# Designing a minibinder against a pyridoxamine 5'-phosphate oxidase N-terminal domain-containing protein

The target is a pyridoxamine 5'-phosphate oxidase N-terminal domain-containing protein from unclassified Phycisphaerae.

Target sequence: MSRHFGGSAELESRTELTKRLKTFFDRQRLAVLSTQKRNRPYASLVAFAVTDDFKSFVFATPRTTRKYANIMASSRAALLIDNRSNRASDFRKAMAVTAVGTVRELRKSPRNRLIRLYTDKHSHLKDFVKSPTCAVMCLEAETLHIVDRFQHVIELHLDR

Starting binder sequence: GKVRIRVYDVFKDEIKEEEFDFDELLKLVLDNFENGTFDFDDMMEIFELLKKYGFGDNIIQLDVEVEKDENGDTTVTITVIRPSSQ

Here is the predicted structure of the unmutated complex.
């Protein structure tokens, strides 16, 4: 996919995009999770963590929530992370990222590296994660949709 | 239209639900419902409003649902998920 912004636009290399995404995800703590059941969409604000390859987005939910039931009925979901309204952010680095993919429940174990990734990022949620009512979930991302500072739309396809 | 707030205490596995005359929150949600989406800024604004009115000291998650009945009456259900530290 070719990216253009009139006049002064510069093409961003895959390496530059990867570095920018890594910095973005490291700085962002919250995402909007979109789930659905029978064409009824639900929105949830959740804490997330993501692997360095951008393929696995980890979040947690009580098993009694509508979002958990929606995922069990239809595993397709999306996570939106957005810093464009953050007053402290450099405007030139503003972007929004939507990760689209399939959600699976993780097996809870001290040895599960995805769970450790999540609790290392959100240490205040360690007791929540340990609770038997909590399911830890992973969105296995297939595509990232990126809107940057010049309204460029970038579609990044992730290999599995 | 009405606002129903559910407070889910994760560690006690308890839900308390009440309806509120919460016009500011109702307007906020309904304005965004008419646009057809709840984007990130909308969810953050709802979150901050809940904190302002005392629901928010330890919120870890927030769920928002909008339903219309056959008469066009709208119910906004907001679930506040928090670990209750007692």
């Amino acid at each position: 996919m070719s990216r253009h912004f009139g006049g002064s636009a510069e093409l961003e290399s895959r390496t530059e995009l990867t570095k920018r995404l890594k910095t973005f995800f490291d700085r962002q703590r919250l995402a909007v999770l979109s789930t659905q059941k029978r064409n009824r969409p639900y929105a949830s604000l959740v804490a997330f963590a993501v692997t360095d390859d951008f393929k696995s987005f980890v979040f947690a939910t009580p098993r009694t929530t509508r979002k958990y039931a929606n995922i069990m009925a239809s595993s397709r979901a999306a996570l939106l992370i957005d810093n464009r309204s953050n007053r402290a952010s450099d405007f030139r680095k503003a972007m929004a990222v939507t990760a689209v993919g399939t959600v699976r429940e993780l097996r809870k174990s001290p040895r599960n590296r995805l769970i450790r990734l999540y609790t290392d990022k959100h240490s205040h949620l360690k007791d929540f994660v340990k609770s038997p009512t909590c399911a830890v979930m992973c969105l296995e991302a297939e595509t990232l949709h990126i809107v940057d500072r010049f309204q460029h739309v970038i579609e990044l396809h992730l290999d599995r | 239209g009405k606002v129903r707030i559910r407070v889910y205490d994760v560690f006690k596995d308890e839900i308390k639900e009440e309806e509120f005359d919460f016009d500011e929150l109702l307007k906020l949600v309904l304005d965004n419902f008419e646009n057809g989406t709840f984007d990130f800024d909308d969810m953050m604004e709802i979150f901050e409003l809940l904190k302002k009115y005392g629901f928010g000291d330890n919120i870890i998650q927030l769920d928002v649902e909008v339903e219309k009945d056959e008469n066009g009456d709208t119910t906004v259900t907001i679930t506040v998920i928090r670990p209750s530290s007692q």

All structures and binding effects described here are computed predictions, and none has been measured.

## 1. F40Y and V64R

With binder mutations F40Y and V64R, the variant ranks far worse than the starting design, which remains the incumbent. Originally, F40 in the binder's second helix rests against target L30, V32 and D82, while V64 in its third strand hydrogen-bonds to target A43, backbone to backbone. The variant cannot be placed reliably. Burying either a hydroxyl or a charge could be costly.

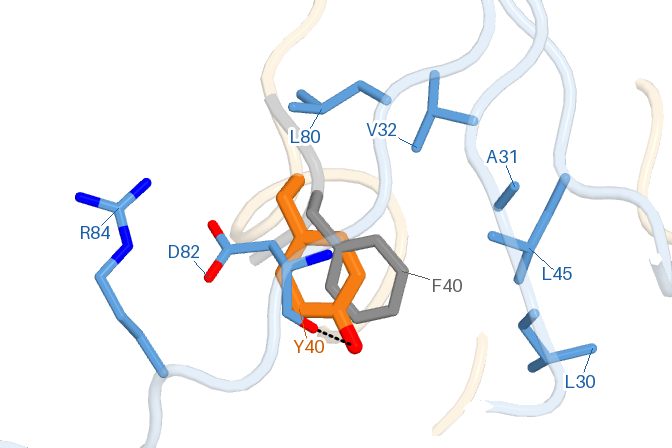
F40Y near target L30, V32, L80 and D82, with the old side chain gray, the new one orange and target residues blue. Throughout, dashed lines are the polar contacts of just the one model drawn; some don't hold up in repeat predictions, and the text doesn't count them.

## 2. F38P and P83L

Predicted affinity rises with F38P and P83L, making this variant the incumbent. In a binder loop, proline keeps phenylalanine's contact with target A43 and may stiffen the chain. Leucine reaches target F128, a plausible hydrophobic gain where P83 had no consistent partner. Binder F40 also picks up target L80, although binder F11 loses target S131.

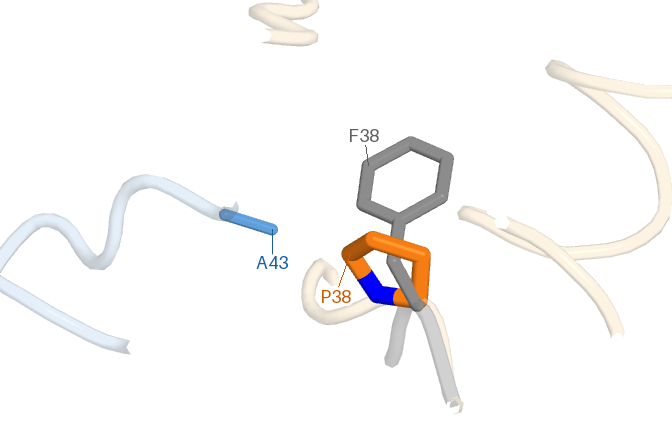
F38P beside target A43.

## 3. F11Y, E65V and I81M

The combination of F11Y, E65V and I81M is predicted to bind far worse and is dropped. On the binder's third strand, V65 still touches target Y42 but cannot make glutamate's salt bridge to target R66, a possible cost even though binder E67 now pairs with that arginine. Y11 trades packing against target F128 for hydrogen bonds to the backbone there and at D127. M81 adds target T65 to its P62 contact.

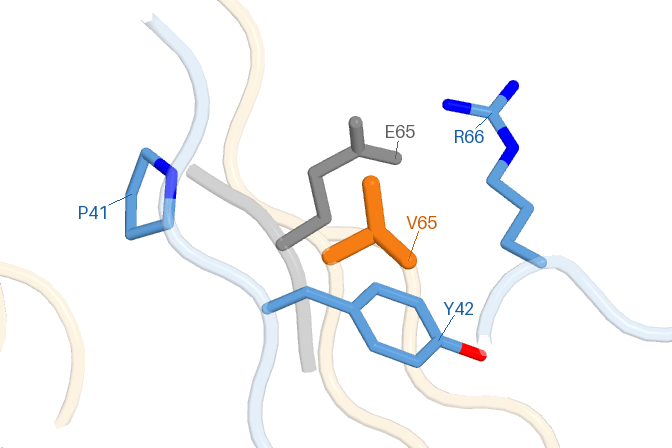
E65V with target P41, Y42 and R66.

## 4. I60F and V64L

I60F and V64L are expected to reduce affinity, so the incumbent stands. Both third-strand positions keep their target partners: L125 and F128 for position 60, and the A43 backbone for position 64. Elsewhere, binder P38 loses target A43 and binder F40 loses target A31. The bulkier side chains may nudge the binder out of its close fit.

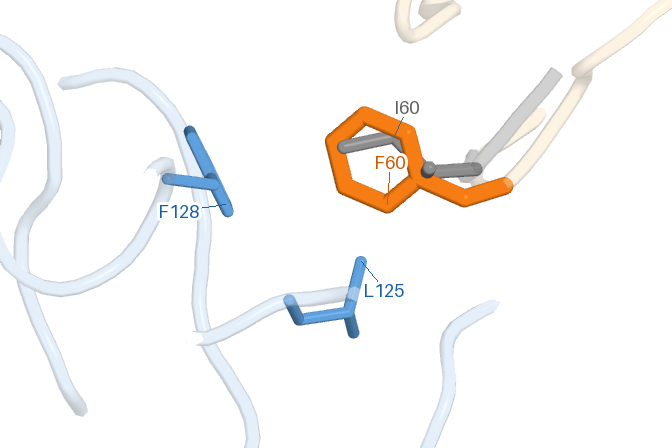
I60F against target L125 and F128.

## 5. M43D and L83E

Introducing M43D and L83E makes predicted affinity fall steeply, and neither is kept. In the incumbent, M43 on the second helix lies across target V32, A43, S44 and L45, and L83 meets target F128. No dependable binding arrangement emerges, probably because carboxylates are hard to strip of water against such largely nonpolar surfaces.

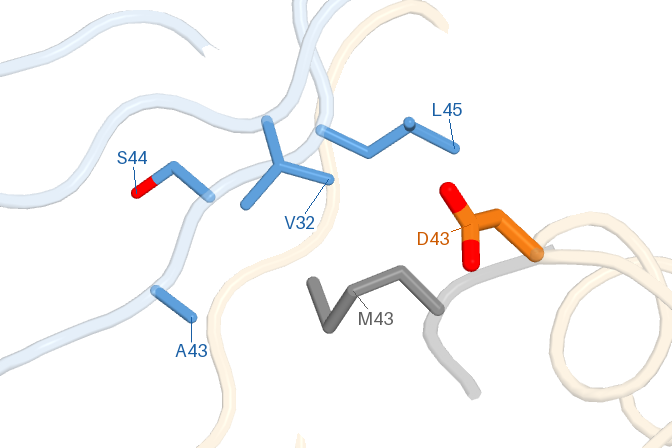
M43D, laid onto the earlier design's pose, with target V32, A43, S44 and L45.

## 6. Y8F, P38F, M43L and D63K

The variant carrying Y8F, P38F, M43L and D63K ranks far worse and is discarded. Its placement is uncertain, so only the old contacts offer clues. Binder D63 hydrogen-bonds to target S44 and pairs with target K67, which a lysine would be expected to repel. The other mutations conserve nonpolar character near target P62 (position 8) and A43 (positions 38 and 43), and the starting design already accommodated F38.

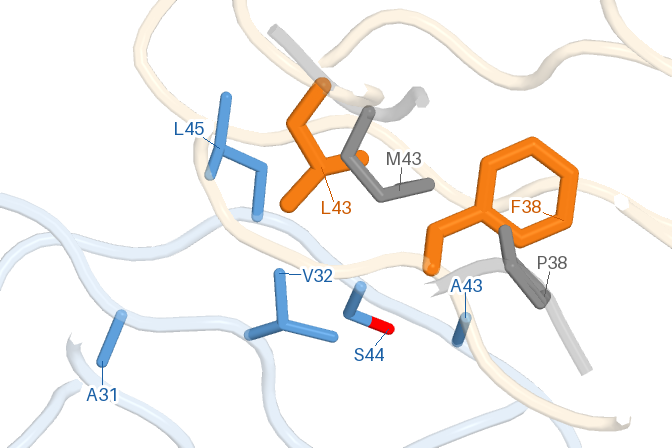
M43L and P38F, laid onto the earlier design's pose, near target V32, A43 and L45.

## 7. P38K, Q61E, I81V and L83F

Together, P38K, Q61E, I81V and L83F sharply lower predicted affinity, leaving the incumbent in place. Binder Q61 normally touches target V46 and hydrogen-bonds to target K67 and the A60 backbone. Glutamate lacks its amide hydrogen-bond donor. Meanwhile, lysine brings charge toward target A43, and V81 and F83 resize the contacts with target P62 and F128. Without a trustworthy model of the complex, the cause stays open.

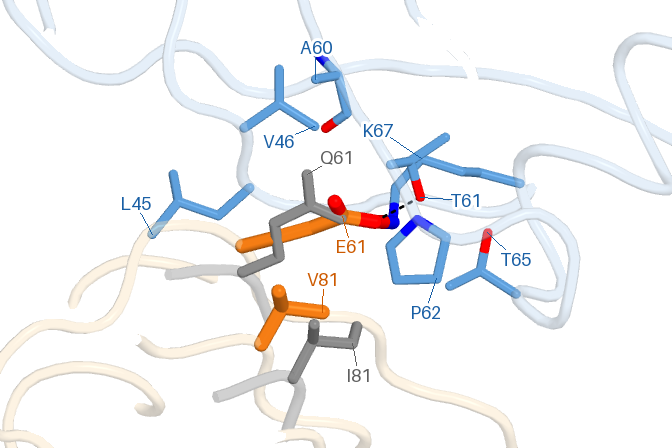
Q61E and I81V with target V46, A60, P62 and K67.

## 8. I15F, V29A, D41R and L62V

I15F, V29A, D41R and L62V are expected to enhance affinity, and all enter the incumbent. On the binder's second strand, F15 gains a contact with target T64. D41R gives up a hydrogen bond to target S85 but removes a negative charge near target D82, which may relieve repulsion. V62, a residue well suited to strands, preserves the backbone bond to target L45. Position 29 stays off the interface. The individual contributions cannot be separated.

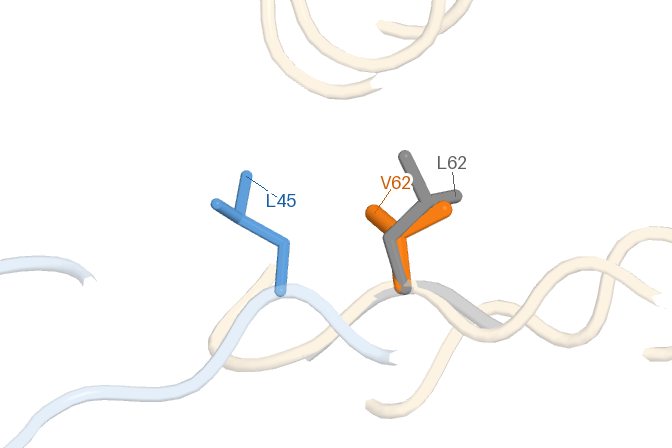
L62V beside target L45.

## 9. D23E, F40P, G54D and L83K

With D23E, F40P, G54D and L83K, the binder is predicted to bind far worse, and the variant is set aside. P40 retains target V32, L80 and D82 but loses L30 and A31, and proline may also disturb the helix. K83 exchanges the hydrophobic contact with target F128 for a hydrogen bond to the target H124 backbone. Positions 23 and 54 have no regular target partners.

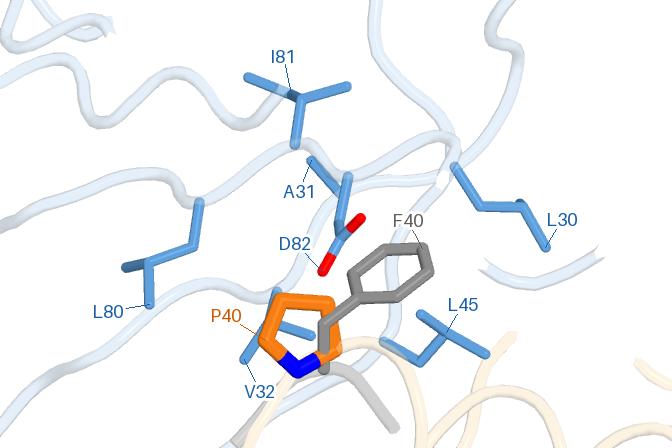
F40P among target L30, A31, V32, L80 and D82.

## 10. F47W, I60M and E65D

Predicted affinity drops greatly with F47W, I60M and E65D, so none carries forward. W47 adds target L30 to L45, M60 adds target P62, and D65 keeps salt bridges to target R40 and R66. Binder Y8, F15 and D63 lose contacts with target T133, T64 and K67, respectively, but these shifts do not clearly explain so large a decline. Reaching more residues does not guarantee a better fit.

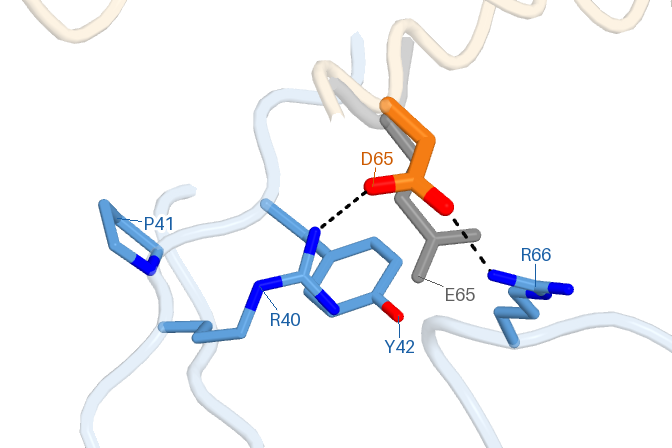
E65D with target R40, Y42 and R66.

## 11. D13S, G36W, Q61E and V64I

A variant with D13S, G36W, Q61E and V64I ranks far worse and is not retained. E61 forms a salt bridge to target K67 and a hydrogen bond to target T61, but loses glutamine's bond to the target A60 backbone. The new charge pair may not repay that loss. I64 keeps its backbone bond to target A43, S13 only grazes target T133, and W36 finds no lasting partner.

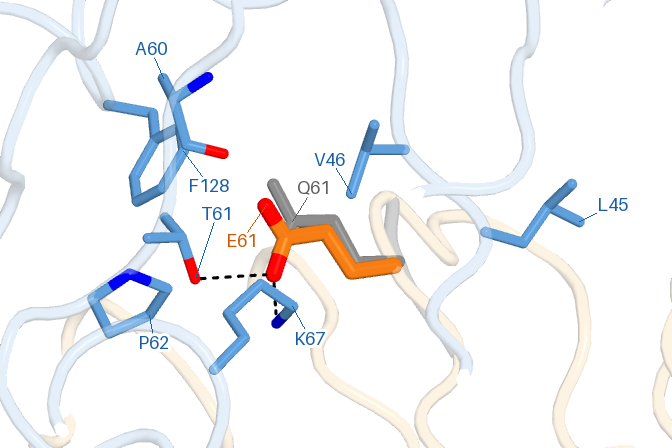
Q61E near target V46, A60, T61 and K67.

## 12. D21E, T37K and F47M

The binder with D21E, T37K and F47M is predicted to bind better and becomes the incumbent. M47 keeps the second helix in contact with target L45, where its flexible chain may fit more easily than a ring. K37 gives up threonine's contact with target P41, while binder F33 gains target P41 and Y42, and binder F11 gains target F128. Position 21 remains off the interface. The benefit may therefore be partly indirect.

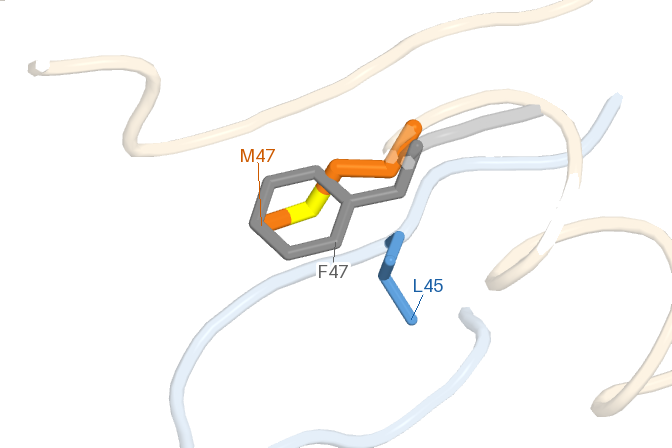
F47M against target L45.

## 13. Y8L, D63E and V66M

Y8L, D63E and V66M are expected to reduce affinity and are left behind. L8 still meets target P62 but lacks tyrosine's hydrogen bond to target T133. The longer E63 keeps the target K67 salt bridge and reaches the backbone of target R66 and K67, but loses target S44. M66 no longer bonds to the target P41 backbone, suggesting that the strand pairing frays at this end.

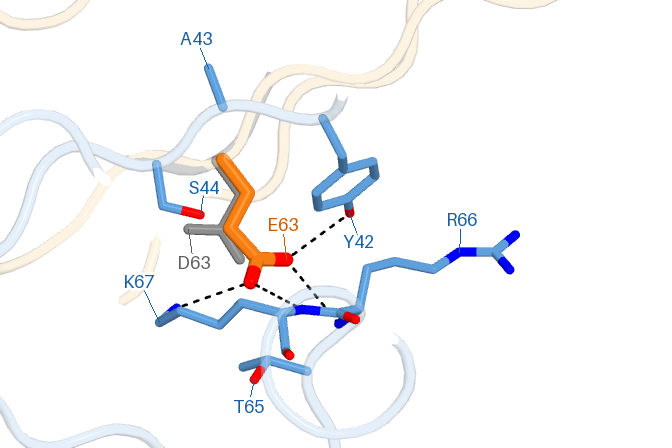
D63E with target Y42, S44, R66 and K67.

## 14. M44S, Q61Y and V66L

Predicted affinity falls markedly with M44S, Q61Y and V66L, and the incumbent holds. The variant has no convincing docked structure. Serine is probably too small and polar to replace methionine against target L30 and L45. Tyrosine may not fit where glutamine bonds to target A60 and K67, and L66 alters the position paired with target P41.

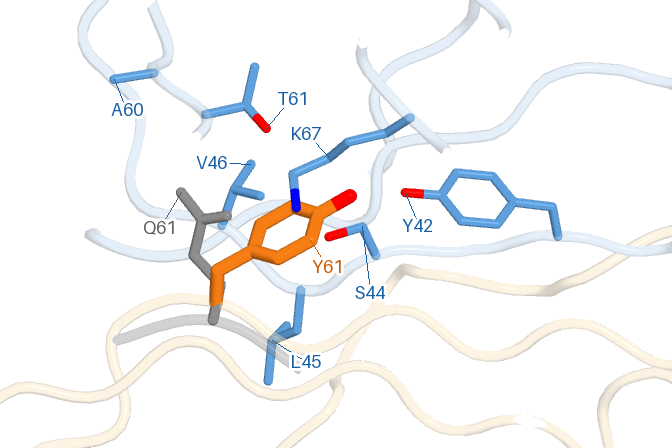
Q61Y, laid onto the earlier design's pose, near target V46, A60 and K67.

## 15. G36N, D63L, V66Q and E67R

Combining G36N, D63L, V66Q and E67R yields a variant that ranks far worse and is rejected. Its position on the target is unresolved. Leucine cannot supply D63's hydrogen bonds to target Y42 and S44 or its salt bridge to target K67. E67R puts a like charge where glutamate paired with target R40. Either could be damaging, though effects from loop position 36 or strand position 66 cannot be excluded.

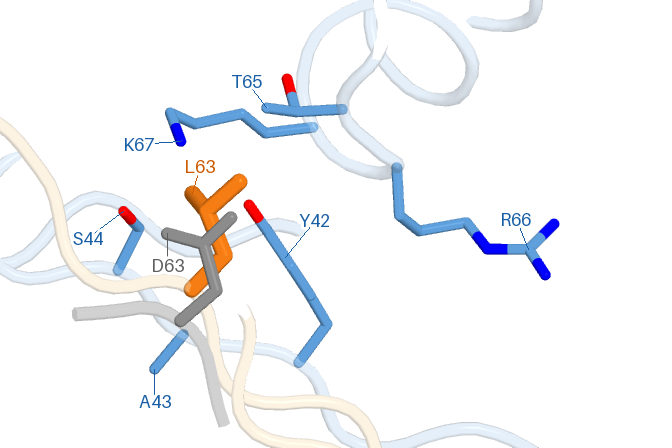
D63L, laid onto the earlier design's pose, with target Y42, S44 and K67.

## What this target wants from a binder

The best design is variant 12, which ranks far better than the start and has a confidently modelled interface. It carries I15F, D21E, V29A, T37K, F38P, D41R, F47M, L62V and P83L.

Final binder sequence: GKVRIRVYDVFKDEFKEEEFEFDELLKLALDNFENGKPDFRDMMEIMELLKKYGFGDNIIQVDVEVEKDENGDTTVTITVIRLSSQ

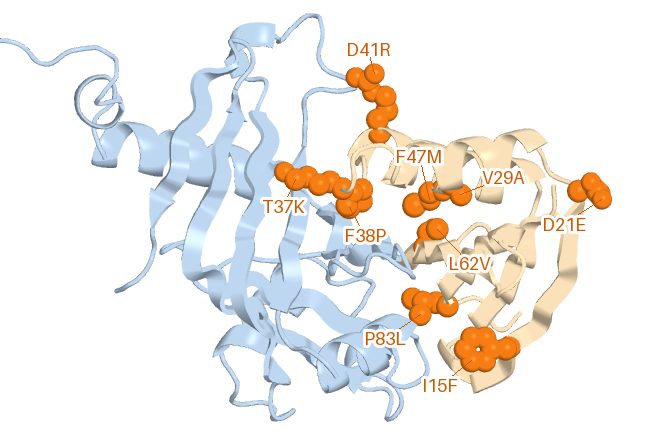
The final complex, with the target pale blue, the binder pale orange and side chains that differ from the start as orange spheres.

The predictions favor a binder strand whose V62, V64 and V66 pair with the backbone of target L45, A43 and P41. Between them, they favor polar side chains matched to the target: an amide at 61 for A60 and K67, a short aspartate at 63 for Y42, S44 and K67, and glutamates at 65 and 67 for R66 and R40.

Nonpolar side chains carry much of the remaining interface. Binder F40, M43, M44 and M47 cover the target patch around L30, V32 and L45, with F33 and P38 near target A43. Binder V10, F11 and I60 meet target F128, while Y8 and I81 meet target P62. Binder L83 belongs to a favorable variant, but its F128 contact is not evident in the final model.

The predictions argue against charge or lost bulk on the hydrophobic patch, larger residues at binder 64 and 66, replacing Q61, and removing the acids that face the target's basic residues, or adding one near target D82. Because every variant combines mutations, these preferences remain inferences about individual positions.